# Shaping a nanobody against Immunity protein 22

The target is Immunity protein 22 of a polymorphic toxin system, from the Terrabacteria group.

Target sequence: MGADIHGFVECRATYGTLDGDDARWHAAIDLDLLYGGRSYDAFGCLFGVRNQAGFRPLAGDRGLPAEVSPRIRQAFEEWGPDGHSPSWISWAELTTVDWDEPAETVDERVHEYARTPDRGWVRTGKSSRSRRQGRPEGAEWIEDGKLLRVARLVRRDAVPEDGEWAPVWKAMSALADVHGGENVRLVVWFDN

Starting nanobody, numbered sequentially along the chain: QVQLQESGGGLVQAGGSLRLSCTTSGFTGSPGQMSWFRQAPGEEREFVGAILVPFGITDYADSVKGRFTISRDNAKNTFYLQMNSLKTEDTAVYYCAANKRITGLRAPPDAYAYWGQGTQVTVSS

Predicted complex (target, then binder):
């Protein structure tokens, strides 16, 4: 059973408010419109879910944020016991992340590399953890023409530039240009 | 110390192409943001384009949009500016600039901590 991510890009409008009392968070974009994948390394790095790579989560286990929009609260509550691990991260926080920070532990899975004609070895994926048994960090070997390596990821490996999350970042960045990075956040939860 | 070094400038005919490089060194990891600026004689530095490095988000000045593209090679700590369909108006000294932290795609020149020395691009008719 795989884990799926759900949620919204939420923003707080800083214009059109009267006396500042009307500033409210809005469910601006349903995450399903931007991202439908299962990048478990990203879930682990960002939110601590399916964290086999061993990251210190950037925004683990925060619950729904303060003053979350009613639409998002209702959407999460409709999952009942099947919904879990609600959390959030602001654009302001995302822009301060050290994307070269390594995971705190060695990845539970072995990294796979394929030989290319012009770039040497290029990472193509991960093997099952059963191939790791008894091998220390830094171990390398060749199997079926692939290089296997026991190693740590860095945050950028989990959330690559121009990867599947790029539309999410572009949407958040555009809203932040209007409202400020503290007024744009990704609110998420997970199911199994 | 952090250093940026541009290369690839030169003389090119209008309509031609040129690729500039900006090699970074001395950062702990990658910069968070990198931009290209240009300066013609007697003018202020003009924004050309920028990238939010961890996110791959780019933006360009209207005068170059569709003709110029920023890219990078992580293995070489190098950023590129691919300049196509060059015009005589593109003649300038081109600078790369960087920060460790992100400040926004259209950050002004004084928001950047690190600069290269510049490389001359001359577009002839």
């Amino acid at each position: 059973m795989g884990a799926d991510i759900h949620g919204f890009v939420e923003c707080r409008a800083t214009y059109g408010t009267l006396d500042g009392d009307d500033a409210r968070w809005h469910a601006a974009i349903d995450l399903d419109l931007l991202y439908g994948g299962r990048s478990y390394d990203a879930f682990g790095c960002l939110f601590g879910v399916r964290n086999q790579a061993g990251f210190r989560p950037l925004a683990g286990d925060r619950g729904l944020p303060a003053e979350v929009s009613p639409r998002i609260r209702q959407a999460f509550e409709e999952w009942g016991p099947d919904g879990h691990s609600p959390s959030w991260i602001s654009w302001a926080e995302l822009t301060t992340v050290d994307w070269d920070e390594p995971a705190e532990t060695v990845d539970e899975r072995v990294h796979e590399y394929a030989r290319t004609p012009d770039r040497g070895w290029v990472r193509t994926g991960k093997s099952s953890r059963s191939r790791r048994q008894g091998r220390p960090e830094g171990a390398e070997w060749i199997e079926d023409g692939k290089l296997l390596r026991v190693a740590r990821l860095v945050r950028r490996d989990a959330v690559p530039e121009d990867g599947e999350w790029a539309p999410v970042w572009k949407a958040m960045s555009a809203l932040a240009d209007v409202h400020g990075g503290e007024n744009v956040r990704l609110v998420v939860w997970f199911d199994n | 110390q952090v250093q940026l070094q541009e290369s690839g400038g030169g003389l090119v005919q209008a309509g031609g192409s040129l690729r500039l490089s900006c090699t970074t060194s001395g950062f702990t990891g990658s910069p968070g943001q990198m931009s290209w600026f240009r300066q013609a004689p007697g003018e202020e530095r003009e924004f050309v384009g920028a990238i939010l490095v961890p996110f791959g988000i780019t933006d360009y000045a209207d005068s170059v949009k569709g003709r110029f593209t920023i890219s990078r090679d992580n293995a070489k700590n190098t950023f590129y500016l691919q300049m196509n369909s060059l015009k005589t108006e593109d003649t300038a000294v081109y600078y790369c600039a960087a920060n460790k932290r992100i400040t926004g795609l259209r950050a002004p020149p004084d928001a950047y901590a690190y600069w290269g020395q510049g490389t001359q691009v001359t577009v002839s008719s």

Every structure and binding outcome here comes from computation, and none from measurement.

## The CDR2 loop and its neighbours

The first mutant carries L52S and I102S. In the starting nanobody, our current lead, Leu52 in CDR2 grazes target Trp91 and Ser173, while Ile102 in CDR3 rests against target Thr95. Of the two designs, the better predicted binder is the lead. The mutant cannot be placed reliably on the target, perhaps because small, polar serines supply too little nonpolar surface.

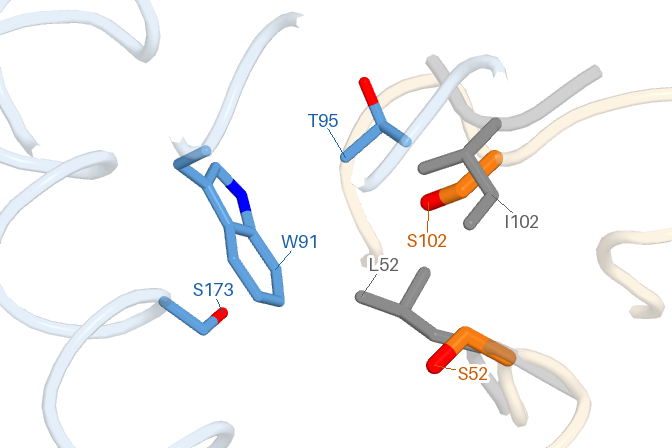
L52S and I102S are overlaid on the lead's pose, with old side chains gray, new ones orange, and target Trp91, Thr95 and Ser173 blue. The close-ups each come from a single predicted structure, whose polar contacts are dashed; the text goes by what most predictions agree on, which may be fewer bonds.

F55L and I57V both alter CDR2. Phe55 nestles against target Trp91, Leu94, Trp99 and Trp169, and Ile57 lies against target Trp169 and Lys170. Predicted affinity after these changes stands below that of the lead. No dependable binding pose emerges. Both replacements remain hydrophobic but are smaller, which suggests that this tryptophan-rich patch needs to be filled closely.

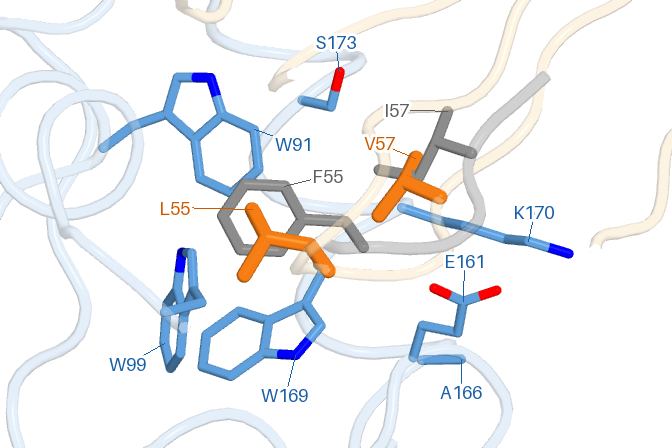
F55L and I57V are shown with target residues including Trp91, Trp99, Trp169 and Lys170.

Now I57V is paired with T58P. Ile57 meets target Trp169 and Lys170, whereas its neighbour Thr58 has no consistent partner. The computed binding verdict is unfavorable, and the mutant's placement is uncertain. Valine has less reach than isoleucine, and proline restricts the backbone and removes an amide hydrogen, so either could disturb the fit of CDR2.

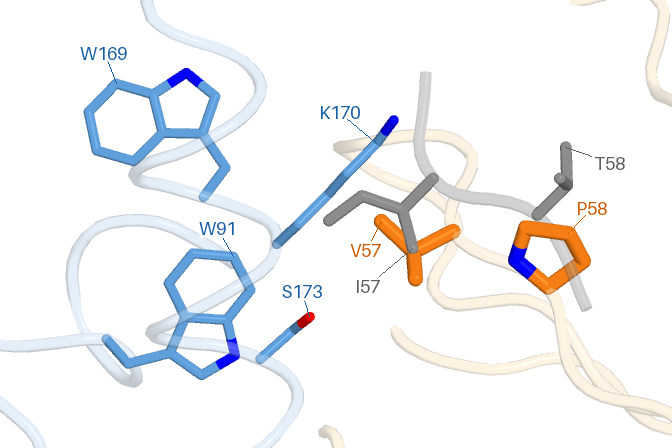
I57V and T58P appear with target Trp91, Trp169, Lys170 and Ser173.

G29H and L52G change residues with only glancing contacts: Gly29 in CDR1 with target Asp100, and Leu52 with target Trp91 and Ser173. The mutant is predicted to bind less tightly than the lead. It has no trustworthy pose, and such light contacts do not explain the loss. Removing one glycine and adding another may alter the shapes the loops prefer.

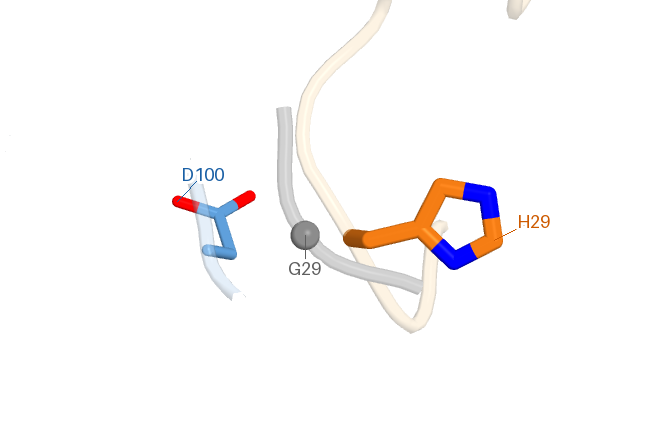
G29H is overlaid on the lead's pose beside target Asp100.

Consider F55T with G56V. Phe55 sits against the target's tryptophans and Leu94, and Gly56 brushes target Glu161. Between mutant and lead, the prediction favors the lead. The mutant finds no clear position on the target. Threonine probably cannot replace the broad face of an aromatic ring, and valine may strain a backbone suited to glycine.

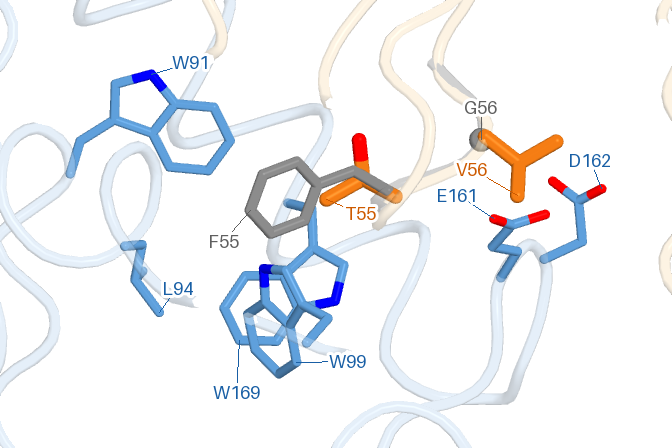
F55T and G56V are superimposed on the lead's pose near target Trp91, Leu94, Trp99, Glu161 and Trp169.

The next changes are S30E and I57F. Ser30 in CDR1 makes a backbone hydrogen bond to target Asp100 and a hydrogen bond to target Arg156, while Ile57 contacts target Trp169 and Lys170. Expected affinity falls below the lead's, and the new contacts cannot be assigned. Glutamate may be repelled by target Asp100, or phenylalanine may be the wrong shape for the space isoleucine occupies.

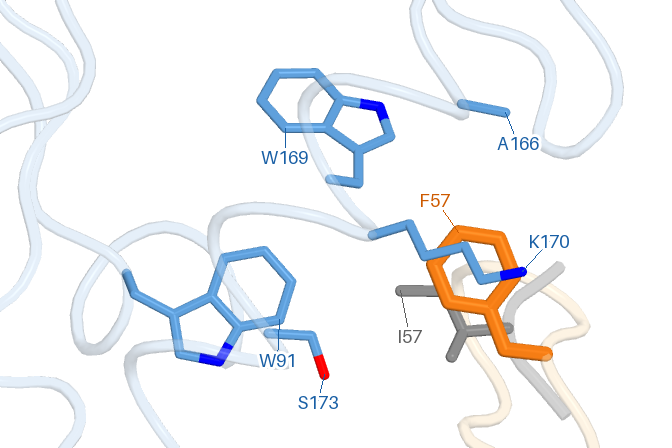
I57F is shown among target Trp91, Ala166, Trp169, Lys170 and Ser173.

G32N comes together with F55L. Gly32 in CDR1 has no regular contact with the target, while Phe55 occupies the tryptophan patch. The modelled verdict on binding is unfavorable, with no convincing pose. Loss of the aromatic ring is the more direct explanation, although a glycine can shape a loop without touching the target.

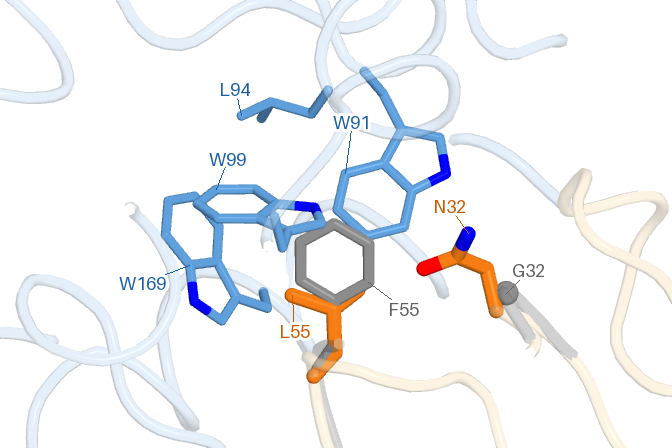
F55L and G32N are overlaid on the lead's pose with target Trp91, Leu94, Trp99 and Trp169.

## Positions 30 and 101 and the surrounding loops

Take S30N with R101F. Ser30 hydrogen-bonds to target Asp100 and Arg156, and Arg101 in CDR3 only skims target Thr96. This mutant is predicted to bind more tightly than the starting design and becomes the current lead, with both changes carried forward.

Asn30 keeps the backbone bond to target Asp100 but loses the bond to Arg156, and Phe101 lightly touches target Thr95, Thr96 and Val97. The nanobody's framework residue Arg72 no longer sits close to target Arg156, and it loses its packing against target Glu161 while keeping their salt bridge. Reduced repulsion between the arginines may help, but the contacts offer no clear explanation.

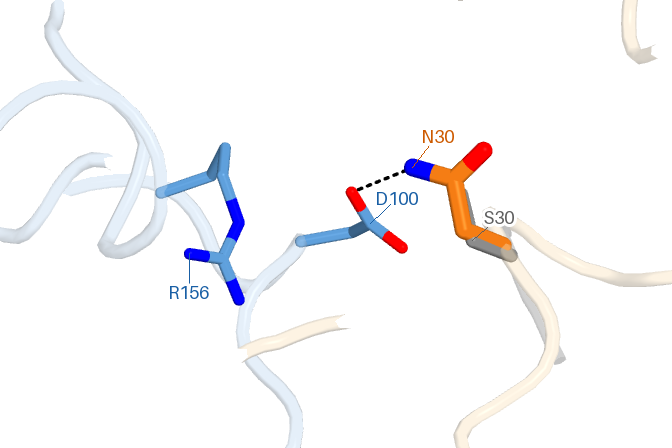
S30N is shown beside target Asp100 and Arg156.

I57L and I102L swap isoleucines for their isomer. Ile57 leans on target Trp169 and Lys170, and Ile102 on target Thr95. Of the two designs, the current lead is by far the better predicted binder. The mutant has no reliable pose. Since size and hydrophobicity hardly change, the position of the side-chain branch probably matters at one or both sites.

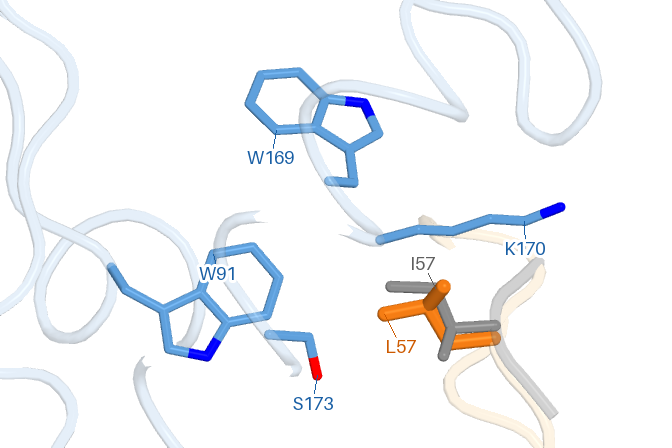
I57L appears with target Trp91, Trp169, Lys170 and Ser173.

Next come N30R and G56N. Asn30 holds the backbone hydrogen bond to target Asp100, and Gly56 just reaches target Glu161. Predicted affinity stands far above the lead's, so this mutant becomes the current lead, carrying Arg30, Asn56 and Phe101.

Arg30 keeps the backbone bond, lies against target Arg156 and Glu161, and forms a salt bridge with that glutamate. Asn56 grazes target Glu161, Asp162 and Lys170. Elsewhere, Phe55 gains contact with target Thr95, and Arg72 again packs against target Glu161. The new salt bridge and packing plausibly outweigh the cost of a positive charge near target Arg156, though the share owed to Asn56 cannot be separated.

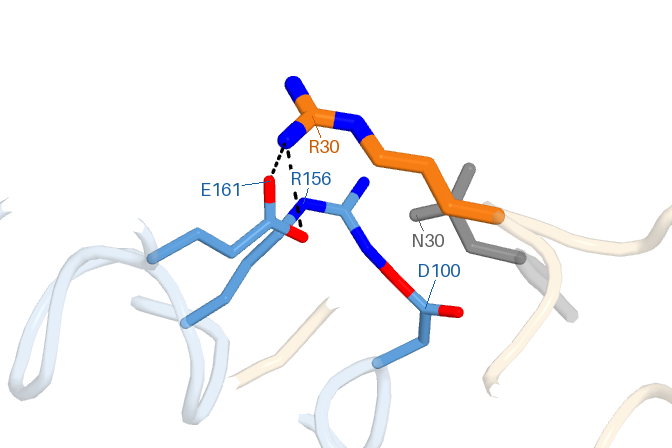
N30R is shown with target Asp100, Arg156 and Glu161.

P54E is combined with F101A. In the current lead, Pro54 in CDR2 rests on target Trp99, and Phe101 now lies against target Asp98. The computed verdict is strongly unfavorable.

Glu54 still meets target Trp99 but brings a negative charge near target Asp100 and Glu161, and Ala101 makes no lasting contact. Although Asn56 gains packing against target Glu161, Arg30 loses its packing and salt bridge there, along with its backbone bond to target Asp100. Charge repulsion and the missing ring may both contribute. Notice that an unchanged residue can lose its partners through changes elsewhere.

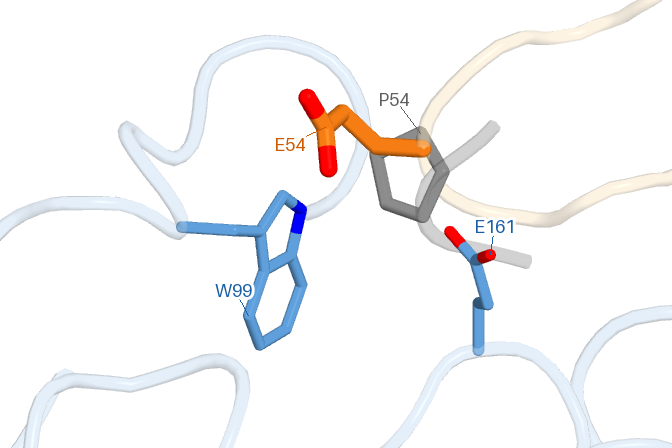
P54E appears beside target Trp99 and Glu161.

R30K and F101M preserve positive charge and hydrophobicity, respectively. Arg30 engages target Asp100, Arg156 and Glu161, while Phe101 contacts target Asp98. The mutant is expected to bind much less tightly than the lead.

Lys30 retains the backbone bond, the salt bridge and the contact with target Arg156, but no longer packs against target Glu161. Met101 settles against target Thr96 instead of Asp98. A salt bridge alone therefore seems insufficient, and the flat end of arginine, the ring of phenylalanine or both may fit better than flexible chains.

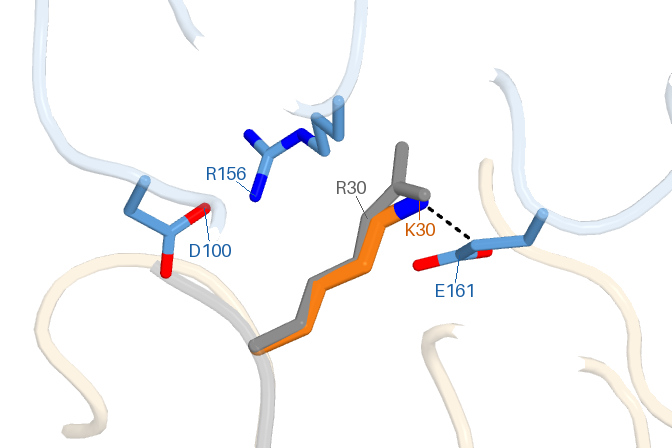
R30K is shown with target Asp100, Arg156 and Glu161.

## The tryptophan patch and the charged residues beside it

R30T and F55L involve both regions. Arg30 bridges to target Glu161 and contacts Asp100 and Arg156, while Phe55 touches target Trp91, Leu94, Thr95, Trp99 and Trp169. Between the two designs, the prediction favors the lead by a wide margin. The mutant's pose is unresolved. Threonine cannot make a salt bridge, and leucine probably covers less of the patch.

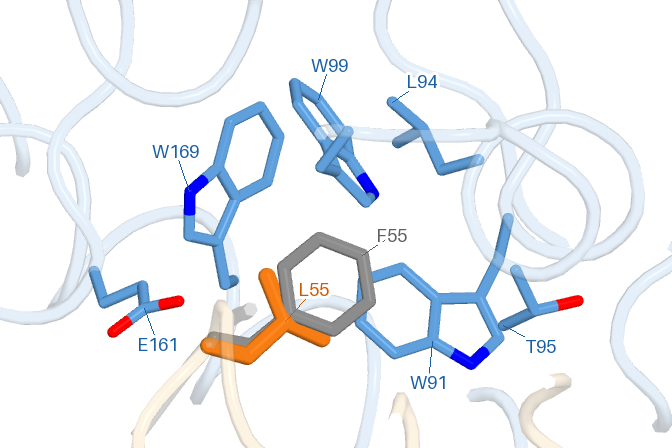
F55L is overlaid on the lead's pose among target Trp91, Leu94, Thr95, Trp99, Glu161 and Trp169.

Another mutant joins F55L to F101R, replacing the rings that contact the target's tryptophans and its Asp98. Modelled affinity stands far below the lead's, with no credible placement. Arginine might seem a natural partner for an aspartate, but any attraction it offers appears too small to offset the loss of both rings.

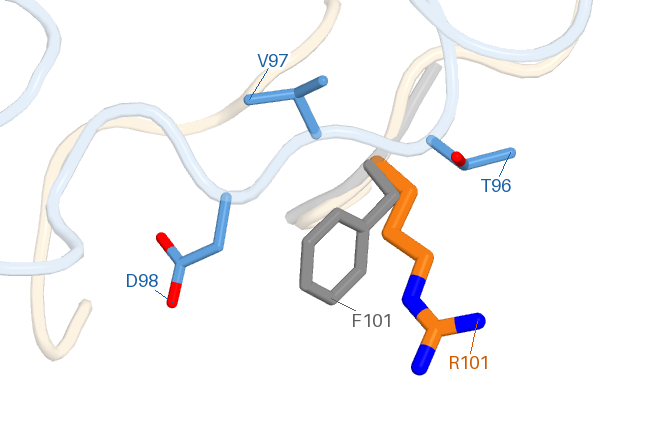
F101R is superimposed on the lead's pose near target Thr96, Val97 and Asp98.

R30S and F101R restore two starting residues, replacing Arg30 at target Asp100, Arg156 and Glu161, and Phe101 at target Asp98. The predicted verdict is strongly unfavorable.

Ser30 keeps only the backbone bond to target Asp100, and Arg101 hydrogen-bonds to the backbone of target Thr96. Asn56 gains packing against target Glu161 as Arg72 loses it, and Phe55 loses its packing against target Thr95. This mutant differs from the start only by G56N, so Asn56 alone does not reproduce the lead's predicted affinity.

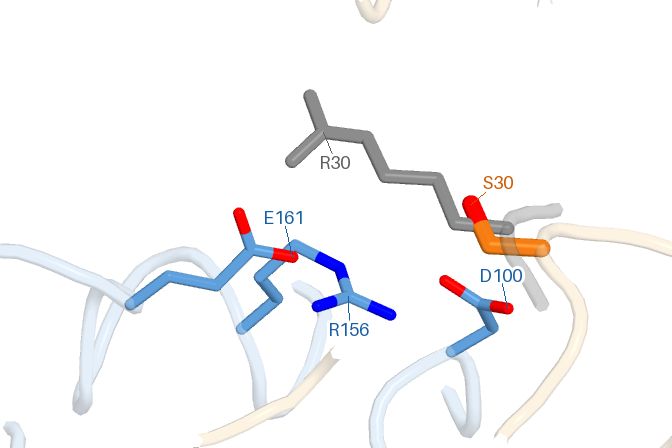
R30S appears with target Asp100, Arg156 and Glu161.

L52W and P54K put larger side chains into CDR2. Leu52 has no persistent target contact in this lead, and Pro54 lies on target Trp99. The mutant is computed to bind far less tightly, and its position cannot be trusted. Tryptophan may crowd the interface, while losing proline's rigidity may loosen the loop that presents Phe55.

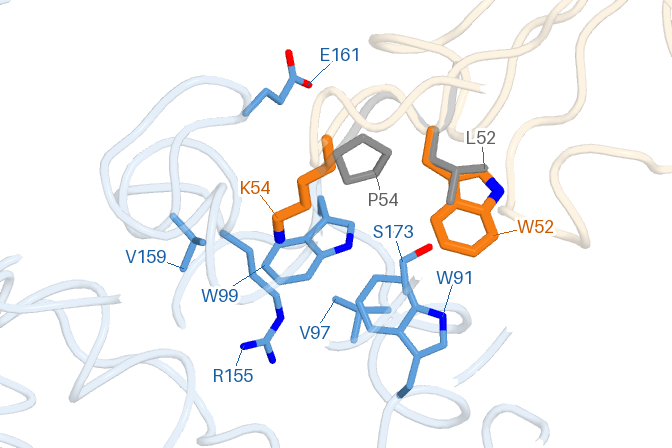
L52W and P54K are overlaid on the lead's pose near target residues including Trp91, Trp99, Arg155 and Glu161.

F55L and I102L change Phe55, on the tryptophan patch, and Ile102, which shares target Thr95 with it. Of mutant and lead, the lead is much the better predicted binder. No well-defined complex emerges, which again suggests that hydrophobicity cannot substitute for shape.

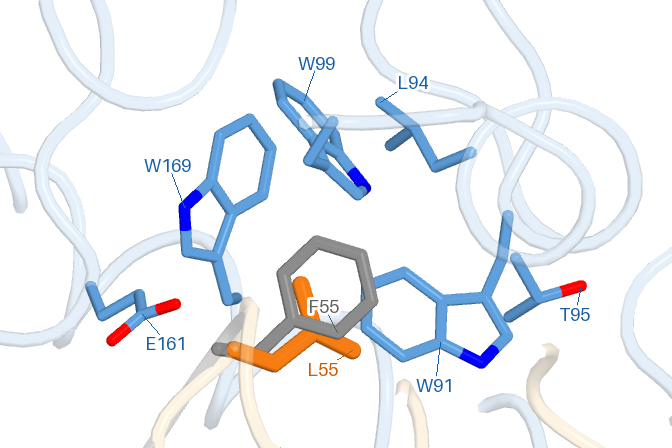
F55L is superimposed on the lead's pose with target Trp91, Leu94, Thr95, Trp99, Glu161 and Trp169.

The pair F55L and I57V returns, now alongside Arg30, Asn56 and Phe101. Phe55 covers the tryptophan patch, and Ile57 contacts target Trp91, Trp169 and Lys170. Predicted affinity stands far below the lead's, and the pose is again uncertain. The contacts gained in CDR1 and CDR3 apparently cannot compensate for trimming both CDR2 side chains.

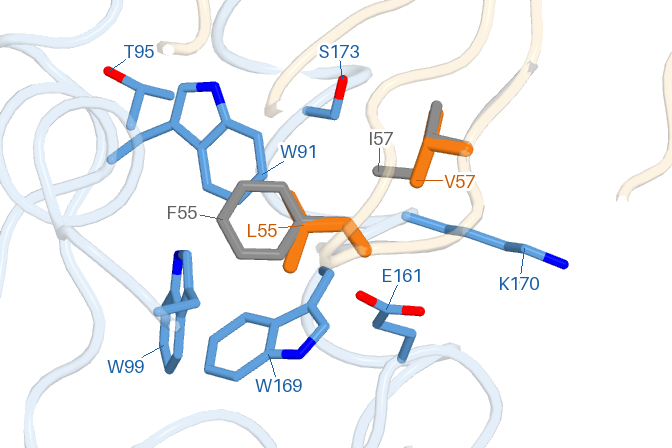
F55L and I57V are overlaid on the lead's pose near target Trp91, Thr95, Trp99, Trp169 and Lys170.

## The whole interface

The best design overall carries S30R, G56N and R101F. It has a confidently modelled interface and is predicted to bind far better than the start.

Its sequence: QVQLQESGGGLVQAGGSLRLSCTTSGFTGRPGQMSWFRQAPGEEREFVGAILVPFNITDYADSVKGRFTISRDNAKNTFYLQMNSLKTEDTAVYYCAANKFITGLRAPPDAYAYWGQGTQVTVSS

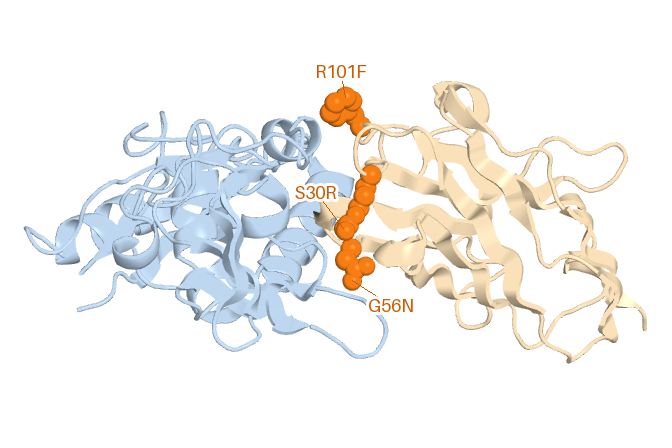
The whole complex shows the target in pale blue and the nanobody in pale orange, with the side chains changed by S30R, G56N and R101F as orange spheres.

The predictions favor a closely fitted hydrophobic centre: aromatic Phe55 against target Trp91, Leu94, Thr95, Trp99 and Trp169, rigid Pro54 against target Trp99, and branched Ile57 against target Trp91, Trp169 and Lys170. In CDR3, they favor Ile102 on target Thr95 and a phenylalanine ring at position 101 on target Asp98.

Around that centre, they favor positive side chains that reach the target's acidic residues. Nanobody Arg30 and Arg72 form salt bridges with target Glu161, and nanobody Lys100 forms one with target Asp100. Asn56 belongs to the favored combination, though its own role is unclear.

Because the changes came in pairs, these preferences for individual positions remain inferences. The predictions argue against shrinking Phe55, reshaping either isoleucine, placing acidic side chains near target Asp100 and Glu161, and trading Arg30 and Phe101 for residues that match only their charge or hydrophobicity.